Designing an antibody Fv against GrlR

The target is GrlR, a negative regulator of type III secretion, from an Acidobacteriota bacterium: MIDGLWIVQYHGPAGVGGGVVVFTKGQVLGGDSGFAYVGSYEQKGDVLKARVTATQFDPNIPSVLGVPGNHDLLIEEKVTNDTIDGTGALATHPDTKIVVRLTRHHKL

The starting antibody has these heavy and light variable domains: VH: QVQLQQSGPELVRPGASVKISCKASGYNVILRGINWVKQRPGQGLEWIGWIIFFDDETKYNEKFKGKATLTVDKSSSTAFMQLSSLTSEDSAVYFCATRELDALKYWGQGTTVTVSS VL: DIVMTQAAFSNPVTLGTSASISCRSSKSLLNSDGNTYLYWYLQRPGQSPQLLIYRVSNRASGVPDRFSGSGSGTDFALRISRVEAEDVGVYYCGQSSKYSFTFGTGTKLELK

In silico complex, binder last:
Amino acid sequence: MIDGLWIVQYHGPAGVGGGVVVFTKGQVLGGDSGFAYVGSYEQKGDVLKARVTATQFDPNIPSVLGVPGNHDLLIEEKVTNDTIDGTGALATHPDTKIVVRLTRHHKL
Amino acid sequence: QVQLQQSGPELVRPGASVKISCKASGYNVILRGINWVKQRPGQGLEWIGWIIFFDDETKYNEKFKGKATLTVDKSSSTAFMQLSSLTSEDSAVYFCATRELDALKYWGQGTTVTVSS
Amino acid sequence: DIVMTQAAFSNPVTLGTSASISCRSSKSLLNSDGNTYLYWYLQRPGQSPQLLIYRVSNRASGVPDRFSGSGSGTDFALRISRVEAEDVGVYYCGQSSKYSFTFGTGTKLELK
């Protein structure tokens, strides 16, 4: 149902950014200008839960989360047609949040 | 400039409650937790808990569950801590603090609570 | 729960000499993400804690280079290479783990 290529827009404590993600067969794969995303998701109804590792490949691109290096994010989202809205938290610092909005670009 | 401005000192009686405040400015307050820390006279630092403006999510140190209640007012960017059923053990300086990176970097000036019979 | 242990006092130091403050945790602070979330704070009399070092060895902005941190696993140290009068106070190590913070008991730095 949510399988496809999605444009992600995100707002973290240290800034805003955007990227792309693919949802396919329980996997989340994607990236932005500085980070690669690899993770998994589960969907029950319109609720989507994900665990994503963001791996920094360009040290000159700062994280919008304000913490350097690689991070595990715990994300909870709600699917409404071609839009996904939600929040994520750093697994190590759950009082650091990120807000995300995804818009479907291409169905698989 | 990140600032955490706390309310003034409180002199209260045993068994009463007190509510102290921490006003945050100079950063995006919505997505970062406000942490509270206790320091008794001549003693170290003890973490109480955090609260997030975005969704009022809280986490408490087990030692402070039932003692401390954390709330926020998004419109004024102010976090509050209420301490209930006060005893002399609650006499302390209470700090609010928030992260910049992963560390608690920004600290309020502290609020002294004195519980006196 | 993680317990952070510090000696209550450092050996008294002469201005311009070096000091070292130790901190030990009851469990390894190495996180699965490869980071070690160990911090050092200075609290001067009547003041709020000031962040000096984050993640073992990184100086916070505005902190002089005479402060350095080291260690791994359960054993950590803060070194002050040329002690100045303004360095007098209580030094706390702290750790950040999932959902909690724990601080050491503090080490008071005194001048001879």

The site centres on the target's loop from Thr92 to Asp95 and the strand that follows, including Lys97, flanked by His11 to Pro13 and Gly66 to Pro68. Antibody residues are marked heavy or light and numbered sequentially along each chain, while unmarked residues are the target's. All structures and binding outcomes here are predictions from a model, with nothing measured. Each mutant is compared with the template, the best design up to that point.

1. What happens with threonine in place of heavy Asp102 and aspartate in place of light Ser96? Predicted binding is improved. Heavy Thr102 keeps the contact with His93 and adds Val67, which plausibly suits its methyl group. Light Asp96 hydrogen-bonds to His93, which the serine only grazed. Although some contacts with His11 and Pro94 are lost elsewhere, the pair wins out and both edits enter the template.

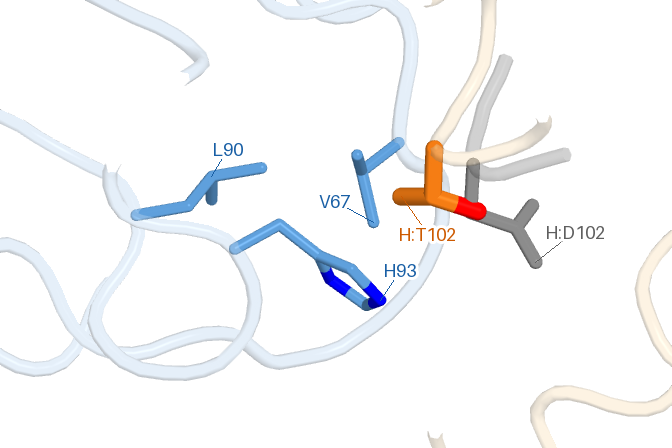
Threonine in place of heavy Asp102 near Val67, Leu90 and His93, with the old side chain gray, the new one orange and the target blue. The close-ups each come from a single predicted structure, whose polar contacts are dashed; the text counts only contacts that most of the models share.

2. How does the template take glutamine in place of light Tyr37 and tryptophan in place of light Arg55? Computed binding goes down. The tyrosine lay against Thr92 and His93, whereas glutamine holds only Thr92, hydrogen-bonding to its backbone. Tryptophan trades the arginine's contact with Pro68 for Thr92. Light Asp96 also lets go of His93, so a looser hold on that histidine may be the cost.

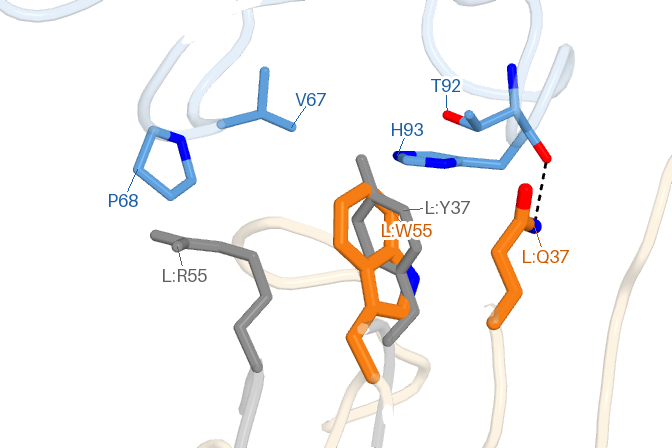
Glutamine in place of light Tyr37 and tryptophan in place of light Arg55, with Val67, Pro68, Thr92 and His93.

3. What about aspartate in place of heavy Leu31 and tyrosine in place of light Asp33? Predicted binding is reduced. Heavy Asp31 gains a hydrogen bond to His11 and keeps the backbone bond to Lys97, but no longer packs against that lysine. Light Tyr33 reaches His71, Asp72 and Thr92, where the aspartate made little contact. These gains leave the drop unexplained, though burying a charge where leucine sat could be costly.

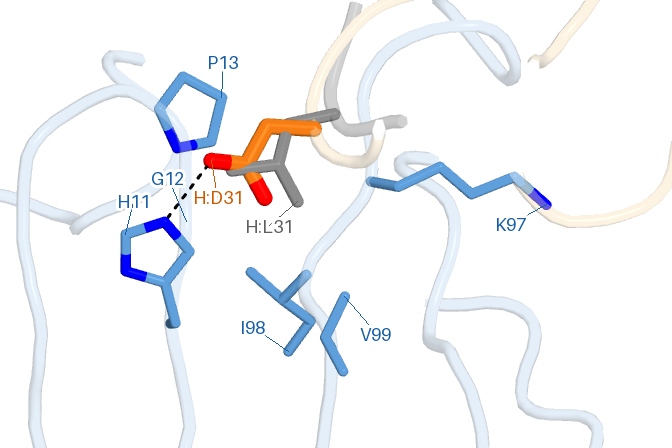
Aspartate in place of heavy Leu31, with His11, Gly12, Pro13 and Lys97.

4. What comes of leucine in place of heavy Phe54 and histidine in place of heavy Leu101? Computed binding goes up. Heavy Leu54 only brushes Thr87, where the phenylalanine rested, and Val99. Heavy Leu101 simply leaned on Gly66, but histidine hydrogen-bonds to its backbone and touches Pro68. A polar ring may suit this exposed backbone, though neither edit is tested alone. Both are carried forward.

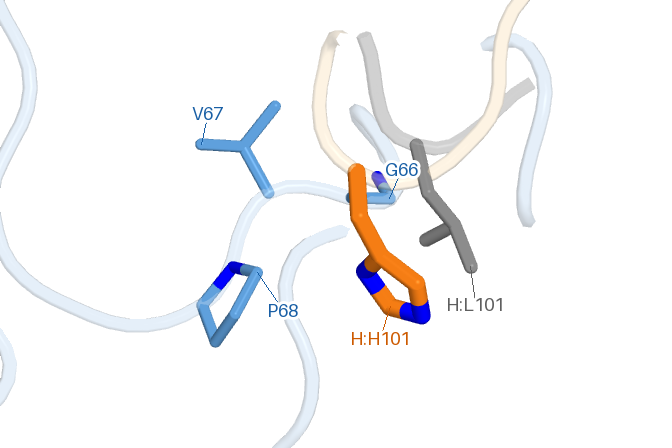
Histidine in place of heavy Leu101, beside Gly66, Val67 and Pro68.

5. What follows from glutamate in place of light Arg55 and valine in place of light Tyr99? Predicted binding is essentially unchanged. Glutamate gives up the arginine's contact with Pro68, and light position 99 has no lasting contact with either side chain. Neither position seems to carry much here, and the template stays.

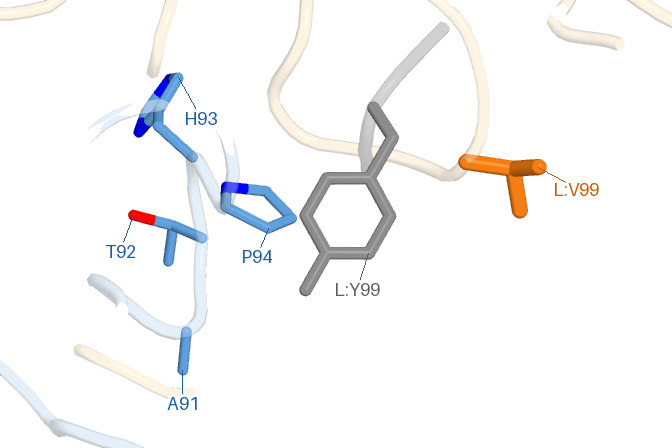
Valine in place of light Tyr99, with Thr92, His93 and Pro94.

6. How do isoleucine in place of heavy Asn28 and glycine in place of heavy Trp50 fare? Computed binding goes down sharply. Isoleucine swaps a hydrogen bond to the Gly12 backbone for packing against Gly12 and Pro13. Glycine removes the broad ring that covered Pro94 and Asp95, and the backbone bonds from heavy Leu31 to Lys97 and heavy Gly33 to Asp95 also vanish. The missing tryptophan is the likelier cause, since the previous mutant lost the Gly12 bond harmlessly.

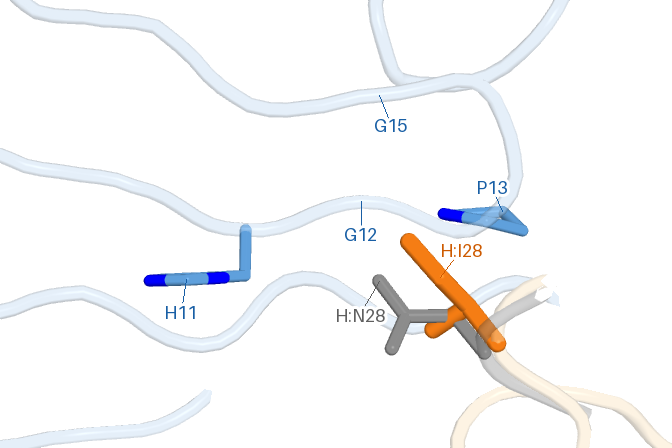
Isoleucine in place of heavy Asn28, near His11, Gly12 and Pro13.

7. What is the effect of leucine in place of heavy Gly33 and methionine in place of light Asn31? Predicted binding is greatly reduced, and the model cannot place the antibody reliably. In the template, light Asn31 merely skims Thr92, while heavy Gly33 bonds backbone to backbone with Asp95. So close an approach may leave no room for a side chain.

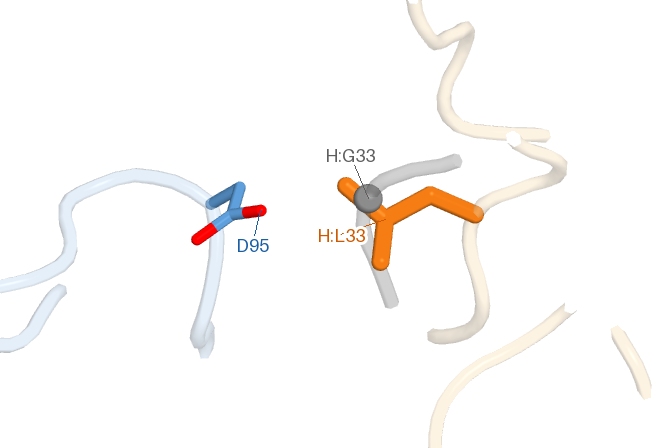
Leucine in place of heavy Gly33, next to Asp95.

8. What does tryptophan in place of light Tyr37 do on its own? Computed binding goes down. The larger ring still meets Thr92 and His93, but across the site heavy Tyr27 loses Gly15 and heavy Asn28 loses its bond to Gly12. Other mutants tolerate those losses, so the contacts offer no clear explanation.

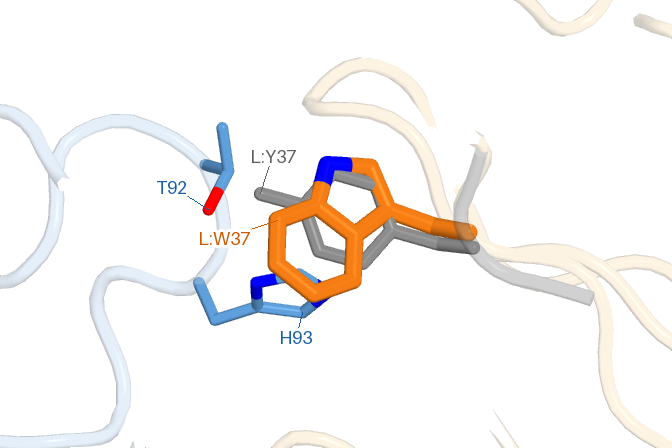
Tryptophan in place of light Tyr37, with Thr92 and His93.

9. What results from tryptophan in place of heavy Gly33 and phenylalanine in place of light Tyr99? Predicted binding is severely reduced, with no trustworthy arrangement of the complex. Light Tyr99 has no stable contact and has already given way to valine without apparent harm. Suspicion therefore falls again on bulk at heavy position 33, which would crowd Asp95.

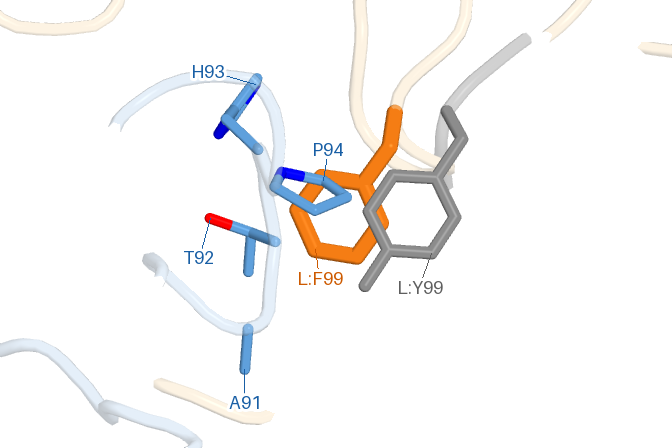
Phenylalanine in place of light Tyr99, laid onto the template's pose, near Thr92, His93 and Pro94.

10. What happens given valine in place of heavy Arg99 and phenylalanine in place of heavy Thr102? Computed binding goes down steeply, and no dependable binding mode emerges. The arginine packed against His93 and formed a salt bridge with Asp95, which valine cannot supply. Phenylalanine may also be too large for the threonine's spot by Val67 and His93. Either edit could be responsible.

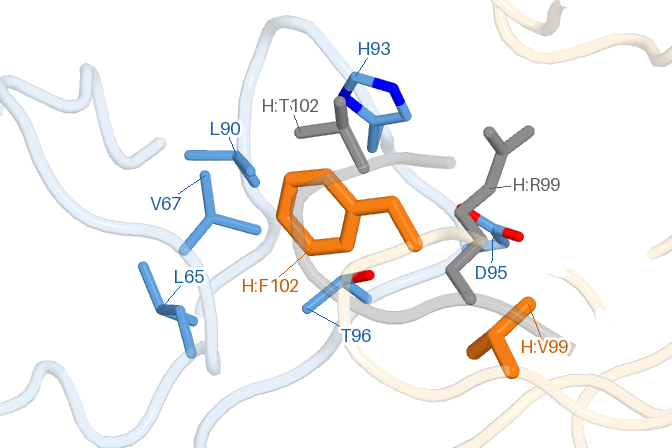
Valine in place of heavy Arg99 and phenylalanine in place of heavy Thr102, with Val67, His93 and Asp95.

11. Does isoleucine in place of heavy Leu54 matter? Predicted binding is about the same. Both isomers touch Thr87 and Val99 lightly, and isoleucine also grazes Lys97. Such loose contact seems indifferent to where the side chain branches, and leucine is retained.

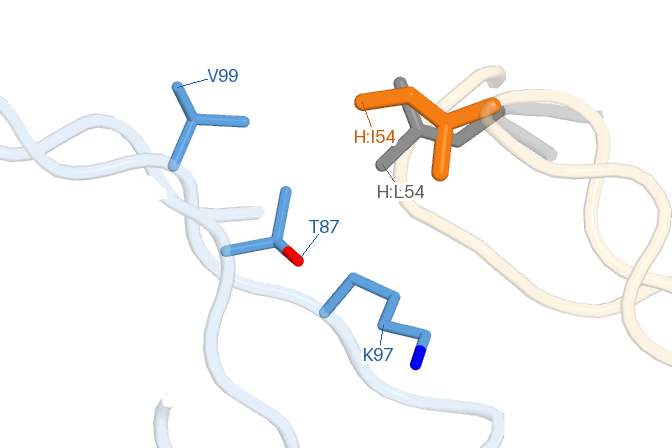
Isoleucine in place of heavy Leu54, with Thr87, Lys97 and Val99.

12. Where do serine in place of light Tyr37 and histidine in place of light Asp96 lead? Predicted binding is reduced. Serine hardly reaches His93 and loses Thr92, while light His96 bonds to His93 through backbone instead. New contacts with Thr92 from light Asn31 and light Lys98 do not compensate. Every mutant that replaces light Tyr37 has fared worse, suggesting that its ring fits this loop particularly well.

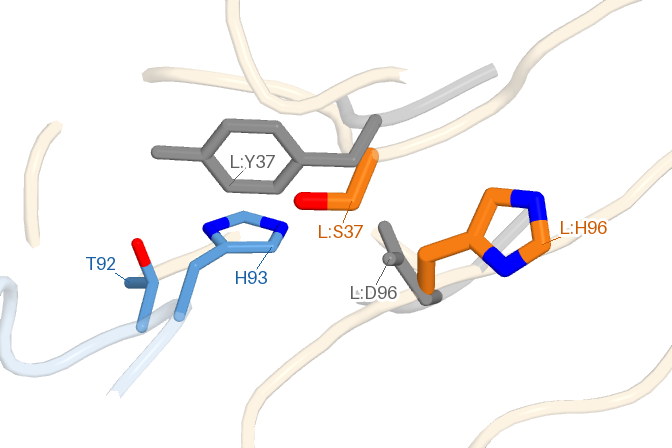
Histidine in place of light Asp96 and serine in place of light Tyr37, beside Thr92 and His93.

13. How about serine in place of heavy Ile52 and serine in place of light Asp96? Computed binding holds roughly level. The isoleucine packed against Asp95 and Lys97, whereas heavy Ser52 only brushes the lysine, which heavy Leu54 now meets. Light Ser96 keeps a hydrogen bond to His93. The edits could be neutral or could cancel, and the template stays.

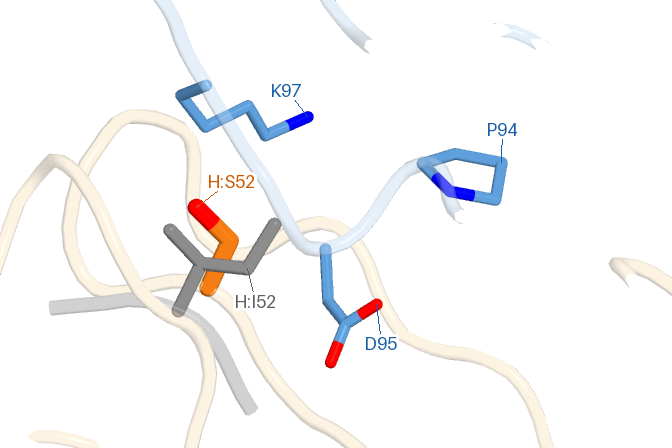
Serine in place of heavy Ile52, with Pro94, Asp95 and Lys97.

14. What does serine in place of heavy Ile52 do alone? Predicted binding is improved, and the edit joins the template. Heavy Leu54 again settles against Lys97, while heavy Tyr27 and heavy Asn28 lose contacts around Gly12 to Gly15. A small polar residue may accommodate the charged Asp95 and Lys97 better than isoleucine does. Comparison with the previous mutant also favors aspartate over serine at light position 96.

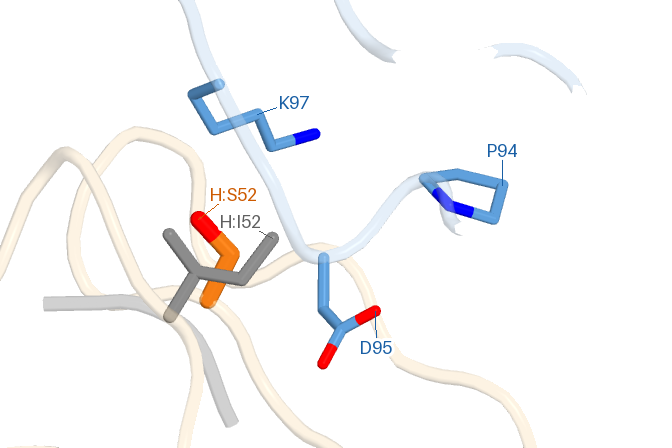
Serine in place of heavy Ile52 as a single edit, near Pro94, Asp95 and Lys97.

15. What changes with aspartate in place of heavy Glu100? Computed binding is practically unchanged. Neither acid makes sustained contact with the target, so shortening the side chain probably matters little. Light Asp96 loses some packing against His93, and the edit is not kept.

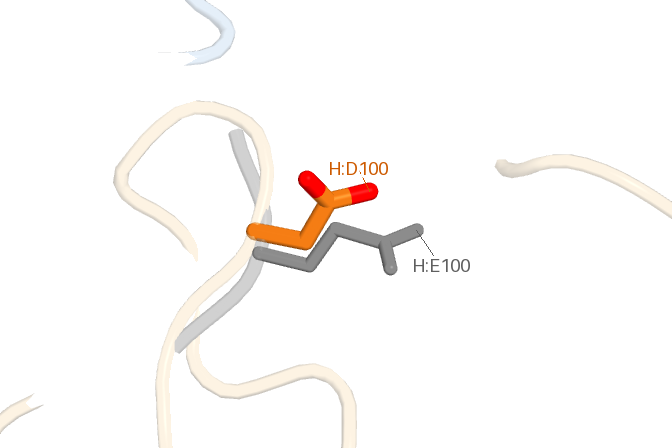
Aspartate in place of heavy Glu100, with no target residue close enough to be drawn.

The best design is mutant 14, which carries heavy Ser52, Leu54, His101 and Thr102 plus light Asp96. Its interface is modelled with confidence, and its predicted binding is far better than the starting antibody's.

Its sequences are: VH: QVQLQQSGPELVRPGASVKISCKASGYNVILRGINWVKQRPGQGLEWIGWISFLDDETKYNEKFKGKATLTVDKSSSTAFMQLSSLTSEDSAVYFCATREHTALKYWGQGTTVTVSS VL: DIVMTQAAFSNPVTLGTSASISCRSSKSLLNSDGNTYLYWYLQRPGQSPQLLIYRVSNRASGVPDRFSGSGSGTDFALRISRVEAEDVGVYYCGQDSKYSFTFGTGTKLELK

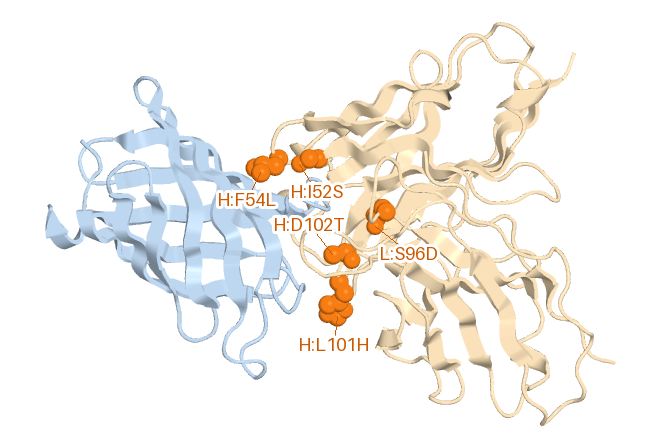
The final complex, with the target pale blue, the antibody pale orange and side chains that differ from the start as orange spheres.

What does this target want from a binder? The predictions favor a close grip on Thr92 to Lys97. Asp95 takes a positive charge from heavy Arg99, a hydrogen bond from heavy Asn35 and a backbone bond from heavy Gly33, while the ring of heavy Trp50 covers it and Pro94. His93 suits tyrosine at light 37, aspartate at light 96 and a compact residue such as threonine at heavy 102. Lys97 pairs with the acids heavy Asp55 and Glu57 and packs against heavy Leu31 and Leu54, with a small serine preferred at heavy 52. Histidine at heavy 101 is compatible with the Gly66 edge, though the final model shows only packing there.

The predictions argue against bulk at heavy 33, replacing light Tyr37 and, more tentatively, a charge at heavy 31. They also discourage stripping away heavy Trp50 or Arg99, although each is changed only alongside another edit. Light 55, light 99 and heavy 100 appear more forgiving, and added contacts at the rim do not by themselves promise better computed binding.